Designing a Minibinder for a Bacterial Thioesterase

The site on this thioesterase from Pseudomonadota posed two chemical problems. An exposed strand edge, bearing acidic side chains, offered backbone hydrogen bonds, while a neighbouring helix and loops presented nonpolar rings and chains to be covered. A binder had to fit both surfaces at once.

Target sequence: MLFERKKLIRFHHCDPAGIVFYPQYLVLCNELVEDWFDEGLGVNFFKLHSEMHHGVPMRHLEADFLAPSVHGDELTFTLGVDRLGGSSMRLAISAEKDGKVRFKALQTVVWADLEGTPRAVQIDDEWRERFSRYLIAQKD

Starting binder sequence: SPEAMVDAVMKLVGAPEGSRVEIDLADFPPSGRVSGQQILIELLTAVAEAPRGRPSPEAIREEVRRQLERIEERARAAS

Structure prediction before any mutation:
């Protein structure tokens, strides 16, 4: 399935001409991933970080800034798991309005133990099941 | 390095319409308990909240560098 949220483009997201300042898309993506954990996966970031001492630090980002968005636009953000590895996964995020994709990102995140120096760990069966619910496509 | 993180922020700030930006965060190790991703998001938030003038790229870069130093100092003090 896909995780979906509508996000209103507000005044503070925009430059003086009323067009979304591109770094704001990445701030919105970070919020979407937090919401995904809380509302989609059932474990908010506070519990994940502070009680479980785990996290999903981003290792790699590819972002496409495809079309402008303006103050007052309501964008549909979608998140899915594009690839699920042993200790990493690639998230596909898009933002669209009226069937037009405005922004796309591929975020590679690492499943990490945060006690001491952060280190990558294997995704256990419980979390693998959670992430697998959002697999978009299967190649081969 | 701190300059690699500043360069990453500047890539996103200066990206033209229709462009693609790639950032490899493997070069941005955590600072204390603050991950490289969290540092990047805090820097982008700070840049996005700045007054909407048109400061020079050099002024933006210097502000990003200053904010990065503050984040790293806070992270060391907390560890």
């Amino acid at each position: 399935m896909l995780f979906e949220r509508k996000k209103l483009i507000r005044f503070h997201h925009c430059d003086p001409a009323g067009i979304v300042f591109y770094p704001q898309y990445l701030v919105l993506c970070n919020e979407l991933v937090e919401d995904w954990f809380d509302e989609g996966l059932g474990v908010n970031f506070f519990k994940l970080h502070s009680e479980m001492h785990h996290g999903v630090p981003m290792r790699h980002l590819e972002a496409d800034f495809l079309a402008p968005s303006v103050h007052g636009d309501e964008l549909t953000f979608t998140l899915g798991v594009d690839r699920l590895g042993g200790s990493s996964m690639r998230l596909a995020i898009s933002a669209e309005k009226d069937g037009k994709v405005r922004f796309k990102a591929l975020q590679t995140v690492v499943w990490a133990d945060l006690e001491g120096t952060p280190r990558a760990v294997q995704i256990d069966d419980e979390w693998r099941e959670r992430f697998s619910r959002y697999l978009i496509a299967q190649k081969d | 390095s701190p300059e690699a993180m500043v360069d990453a922020v500047m890539k996103l700030v200066g990206a033209p319409e229709g462009s693609r930006v790639e950032i490899d965060l493997a070069d941005f190790p955590p600072s204390g308990r603050v991950s490289g991703q969290q540092i990047l998001i805090e820097l982008l938030t700070a840049v996005a909240e700045a007054p909407r003038g048109r400061p020079s790229p050099e002024a933006i870069r210097e502000e990003v560098r200053r904010q990065l130093e503050r984040i790293e100092e806070r992270a060391r003090a907390a560890s």

All structures and binding outcomes described here came from computation, and none was measured.

In the 79-residue starting design, binder strand 1 paired with target L61, A63 and F65, while helices 1 and 2 covered target F21, P23 and L26. Each trial made substitutions in the best binder so far, the incumbent, and was compared with it. Residues below belong to the binder unless assigned to the target.

The first trial combined V13N and A48E, and the predicted outcome was essentially no change in affinity. On helix 1, asparagine gave up valine's packing on target F21, while on helix 2 the glutamate reached that ring in place of target Q24. L12 and L44 left target L26 as I41 arrived there, so losses and gains may have cancelled. The starting design stayed.

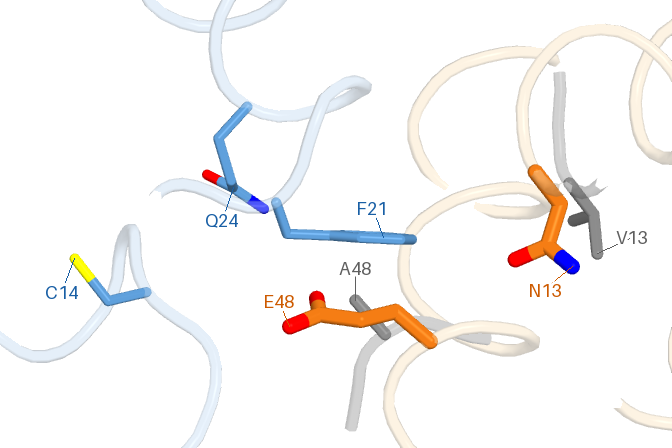
A48E and V13N near target F21 and Q24, with the old binder overlaid on the new pose, old side chains gray, new ones orange and target residues blue. Dashes in these pictures mark polar contacts in a single prediction; the text goes by what most predictions agree on, which may be fewer bonds.

With V21I and L25F, modelled target engagement was comparable to the incumbent's. Isoleucine in strand 1 still packed on target F65, and phenylalanine in the following loop still lay against target M58 and R59. The larger nonpolar groups found no new partners, and neither was kept.

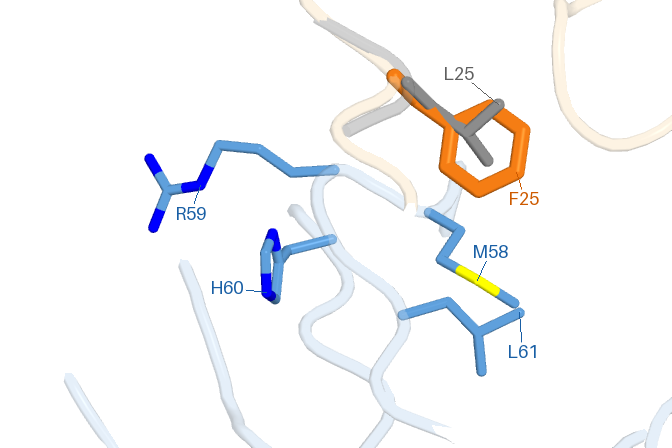
L25F beside target M58 and R59.

For E17W with E22G, computed affinity was again similar, and the incumbent remained. Where the loop glutamate had touched only target P68, tryptophan also spread over target Y22, Y25, F65 and A67. Glycine removed an acid near target E62 but also most of that position's packing, which may have offset any benefit from the indole.

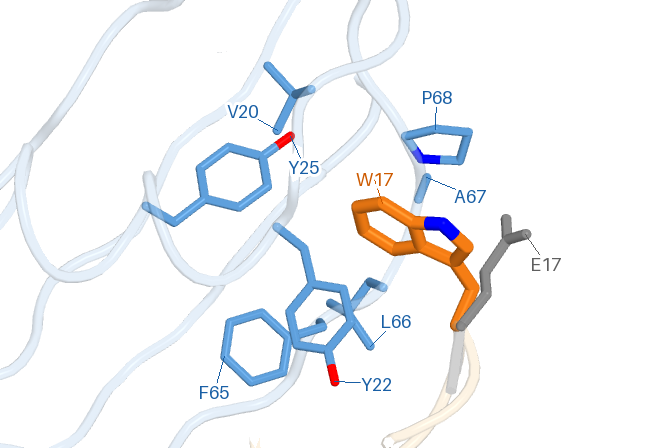
E17W among target Y22, Y25, F65, A67 and P68.

As a result of S19G, predicted affinity was gained, and this variant became the incumbent. Serine and glycine made the same backbone hydrogen bond from strand 1 to target F65, so the contacts did not explain the gain. Glycine's conformational freedom may have eased the strand pairing.

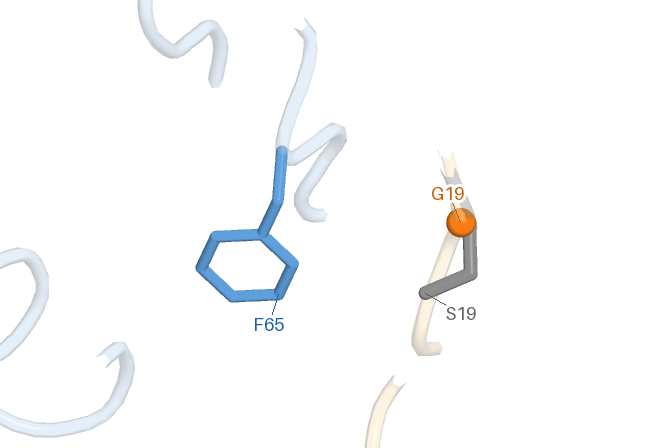
S19G next to target F65.

The variant carrying L12V and Q67E was expected to bind more strongly than the incumbent, and replaced it. Leucine on helix 1 had packed on target L26 and F65, whereas the shorter valine met target Y22, P23 and L26, perhaps seating the helix more snugly. Position 67, on helix 3, had no persistent target contact in either form, but the two effects were not separated.

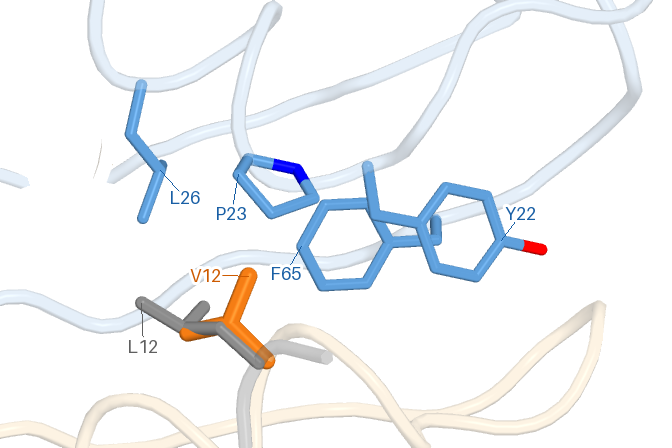
L12V among target Y22, P23, L26 and F65.

Against the target, R20H made for a practically unchanged binder in the model and was not adopted. Arginine on strand 1 had formed salt bridges with target E62 and D64; histidine packed on both and hydrogen-bonded to D64. A polar partner for these acids apparently sufficed without a full positive charge.

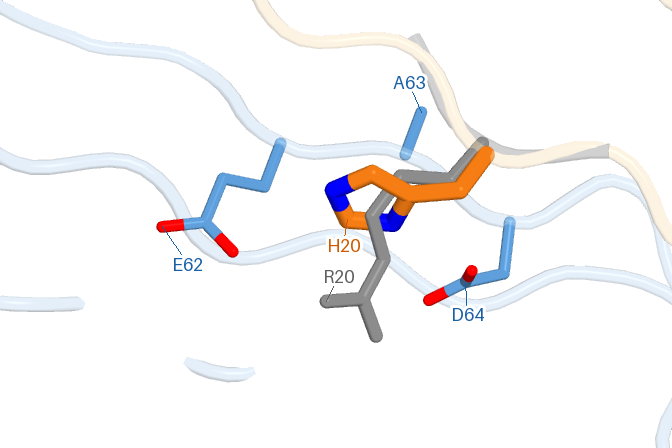
R20H facing target E62 and D64.

The next trial joined E22D, L40I and R54K, with a predicted loss of affinity. Aspartate gained a hydrogen bond to target H60 but stopped packing on target E62, while remaining near its like charge. Position 40 on helix 2 only grazed target M58 either way, and the loop lysine lost arginine's faint contact with target D15 and P16. No single cause stood out, and all three were dropped.

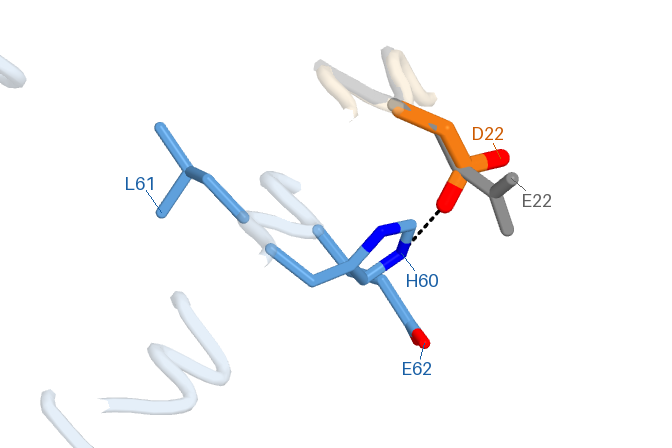
E22D near target H60 and E62.

Under L40R, V47I and R54K, modelled engagement was sharply reduced, and the set was discarded. No reliable complex emerged, so new contacts could not be read. L40 had lain near target M58, V47 on target F21 and R54 near target P16. A charge beside the methionine was one plausible, unproven cause.

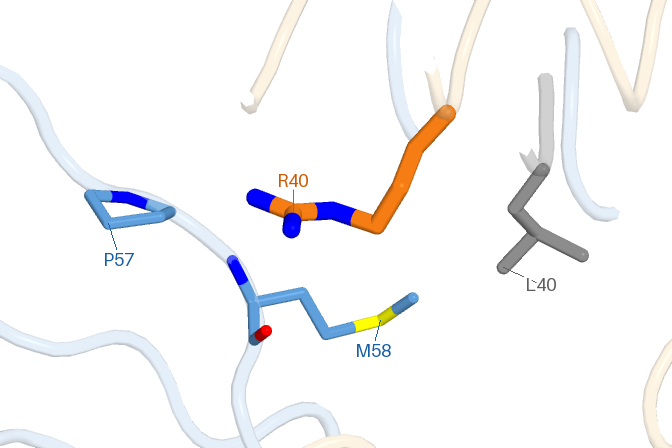
L40R with target P57 and M58.

For R20H, Q37H and R52Q together, computed affinity was similar to that of the incumbent, which stayed. H20 again hydrogen-bonded to target D64. On helix 2, H37 preserved glutamine's bond to the target M58 backbone and added packing on target P57, while Q52 preserved arginine's bond to the target C14 backbone. Each replacement apparently inherited its predecessor's polar role.

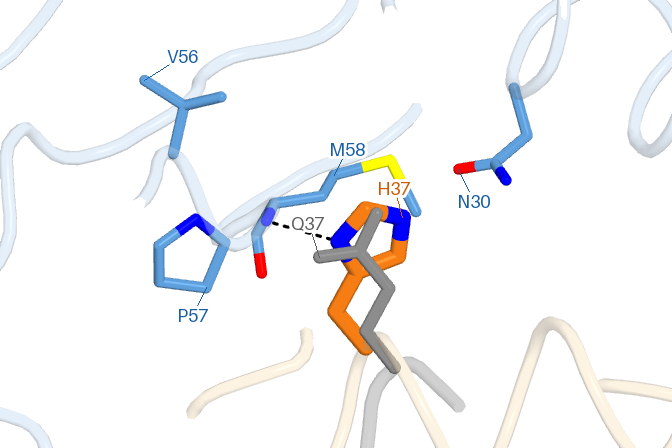
Q37H near target N30, P57 and M58.

V21E alone caused a large loss of predicted affinity and was rejected. The backbone bond to target A63 and the packing on target F65 both persisted, so the partners themselves revealed little. The likely cost was stripping water from a carboxylate to place it against a nonpolar ring, where valine and isoleucine had both been accommodated.

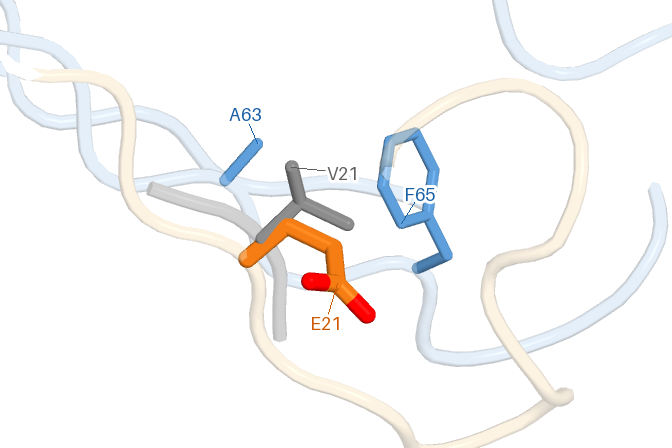
V21E against target A63 and F65.

The G19L, L25Y and R52N variant was expected to bind far more weakly and was set aside. Its placement was too uncertain to show what became of the original bonds to the backbone of target F65, R59 and C14, respectively. Leucine might have crowded the space at position 19, though the other substitutions could also have been responsible.

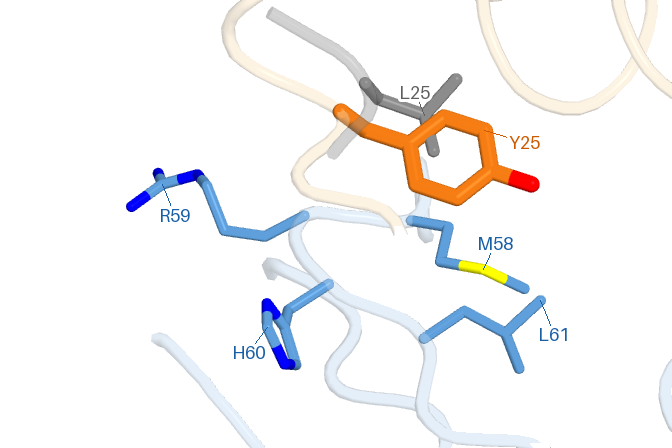
L25Y beside target M58 and R59.

R20H with P51R made for a worse binder in the model, so neither was retained. Histidine traded the salt bridges for hydrogen bonds to target D64 and the target A63 backbone. Arginine at the far end of helix 2 reached target F21, where proline had made no lasting contact, but V12 lost target Y22 and L26. Because R20H alone had been neutral, P51R or the pairing may have disturbed helix 1.

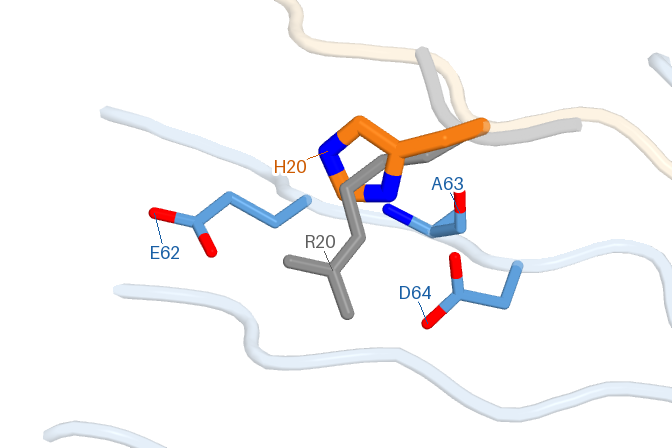
R20H by target E62, A63 and D64.

The predicted outcome of V12Y, I23V and L44F was a loss of affinity, leaving the incumbent in place. Tyrosine merely brushed target Y22 in place of valine's broader packing, and neighbouring V13 and A15 lost contacts too. V23 kept the strand pairing without isoleucine's packing on target L61, while F44 added target Y22 to its partners P23 and L26. The two added rings may have pushed helix 1 away.

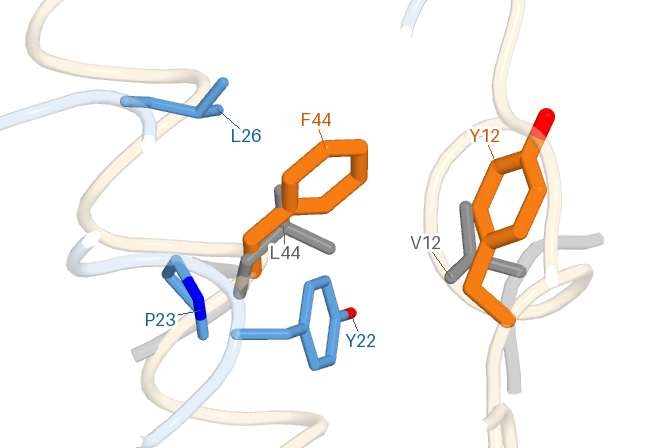
L44F and V12Y near target Y22, P23 and L26, with the old binder overlaid on the new pose.

With I23R and I41V, modelled engagement was greatly reduced, and both were abandoned. I23 had paired with and packed on target L61, and I41 on helix 2 had rested against target N30. The variant gave no trustworthy arrangement, but a long cation seemed the harsher change, given the nonpolar surroundings of position 23.

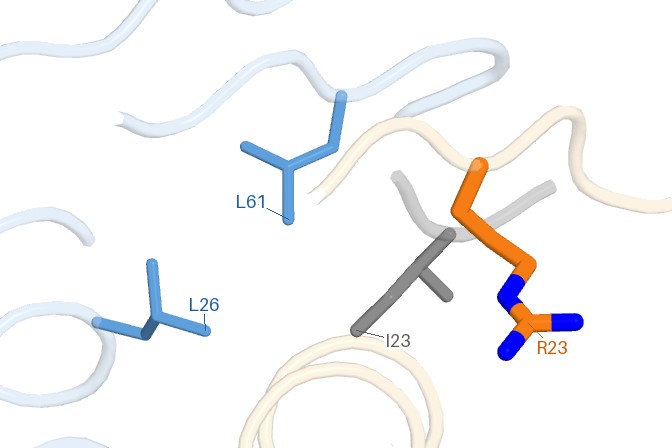
I23R with target L26 and L61.

For Q37H, V47S and P51R, computed affinity was higher, and the variant became the incumbent. H37 retained the contacts with target M58 and added a hydrogen bond to target N30. Serine largely gave up valine's packing on target F21, but R51 and A48 now covered that ring, and R51 formed a salt bridge with target D15. Q37H and P51R had appeared earlier without a gain, so the benefit seemed to depend on context; perhaps the smaller serine made room for arginine.

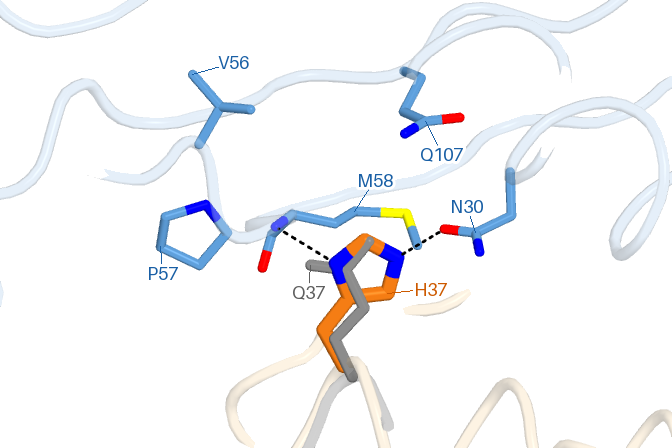
Q37H near target N30, P57 and M58.

As a result of E22Q, I23F and R54K, much predicted affinity was lost, and none was kept. Glutamine removed the like charge beside target E62 but lost the hydrogen bond and packing with target H60. Phenylalanine kept the contacts with target L61 and reached target L26, possibly overfilling that space. Lysine packed on target P16 as arginine had.

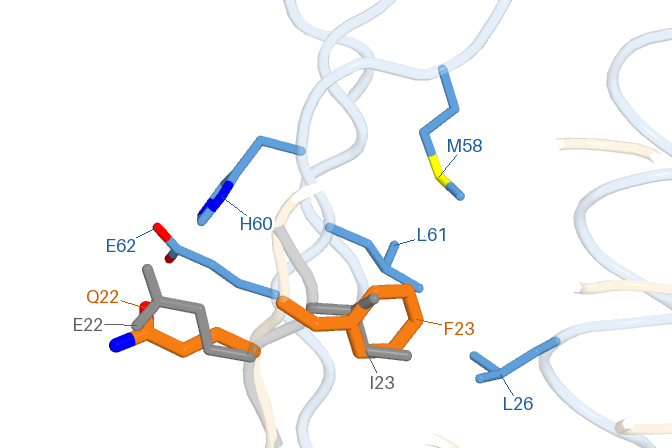
I23F and E22Q near target L26, H60, L61 and E62.

The V13Y, G19Y and E22H variant was expected to bind far more weakly, and the incumbent stood. The model could not place it with confidence. The replaced residues had engaged target F21, F65, and H60 with E62, respectively. A bulky residue at position 19 had now twice accompanied a severe loss, though never in isolation.

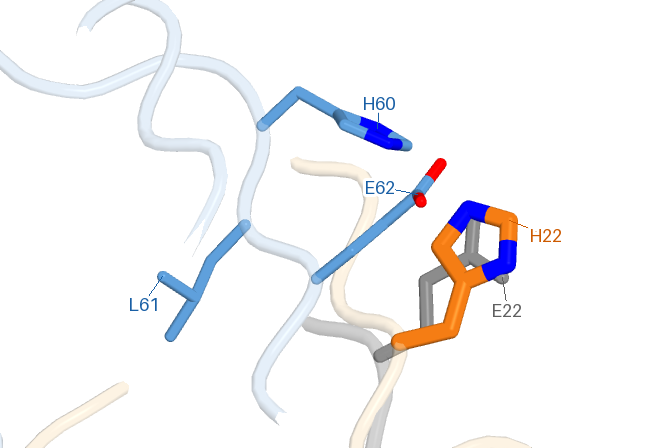
E22H with target H60 and E62.

Against the target, A48G made for a worse binder in the model and was not kept. Alanine had packed on target F21 and Q24, both of which glycine scarcely reached. Losing the methyl group probably left a gap and may also have loosened helix 2.

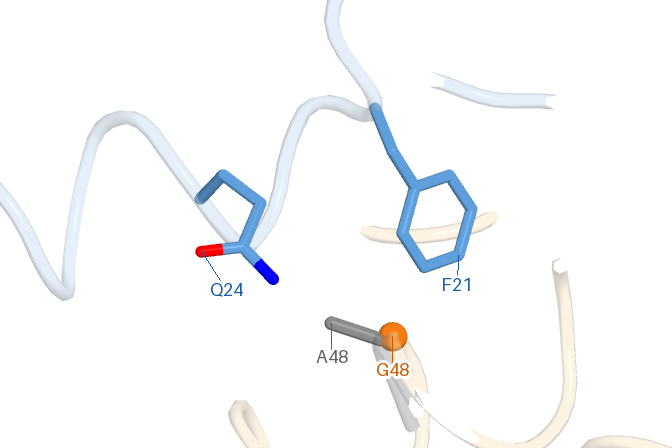
A48G beside target F21 and Q24.

The best design overall carried L12V, S19G, Q37H, V47S, P51R and Q67E. It was predicted to bind far better than the start, with a confidently modelled interface.

Final binder sequence: SPEAMVDAVMKVVGAPEGGRVEIDLADFPPSGRVSGHQILIELLTASAEARRGRPSPEAIREEVRRELERIEERARAAS

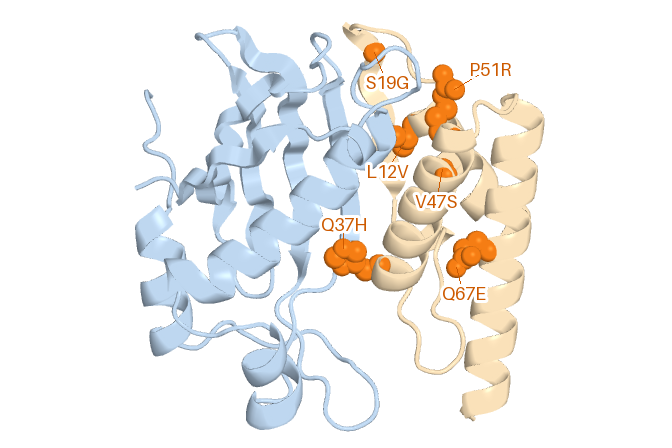
The final complex, with the target pale blue, the binder pale orange and side chains that differ from the start as orange spheres.

Taken together, the predictions favored a binder whose residues 18 to 25 paired with the target backbone from R59 to F65. That strand did best with glycine at 19, valine or isoleucine at 21, and isoleucine at 23. Arginine or histidine at 20 served the target's acids, and glutamate at 22 was never bettered despite its like charge. Over target F21, Y22, P23 and L26, the predictions favored modest nonpolar side chains: valine at 12 and 13, leucine at 44 and alanine at 48. Histidine at 37 for target N30 and M58, and arginine at 51 for target D15, were favored as a set with serine at 47.

The clearest things to avoid were an acid at 21 and removal of the methyl group at 48. Bulk at 12, 19 or 23, arginine at 23 or 40, and lysine at 54 were also suspect, although they were tried only in combinations.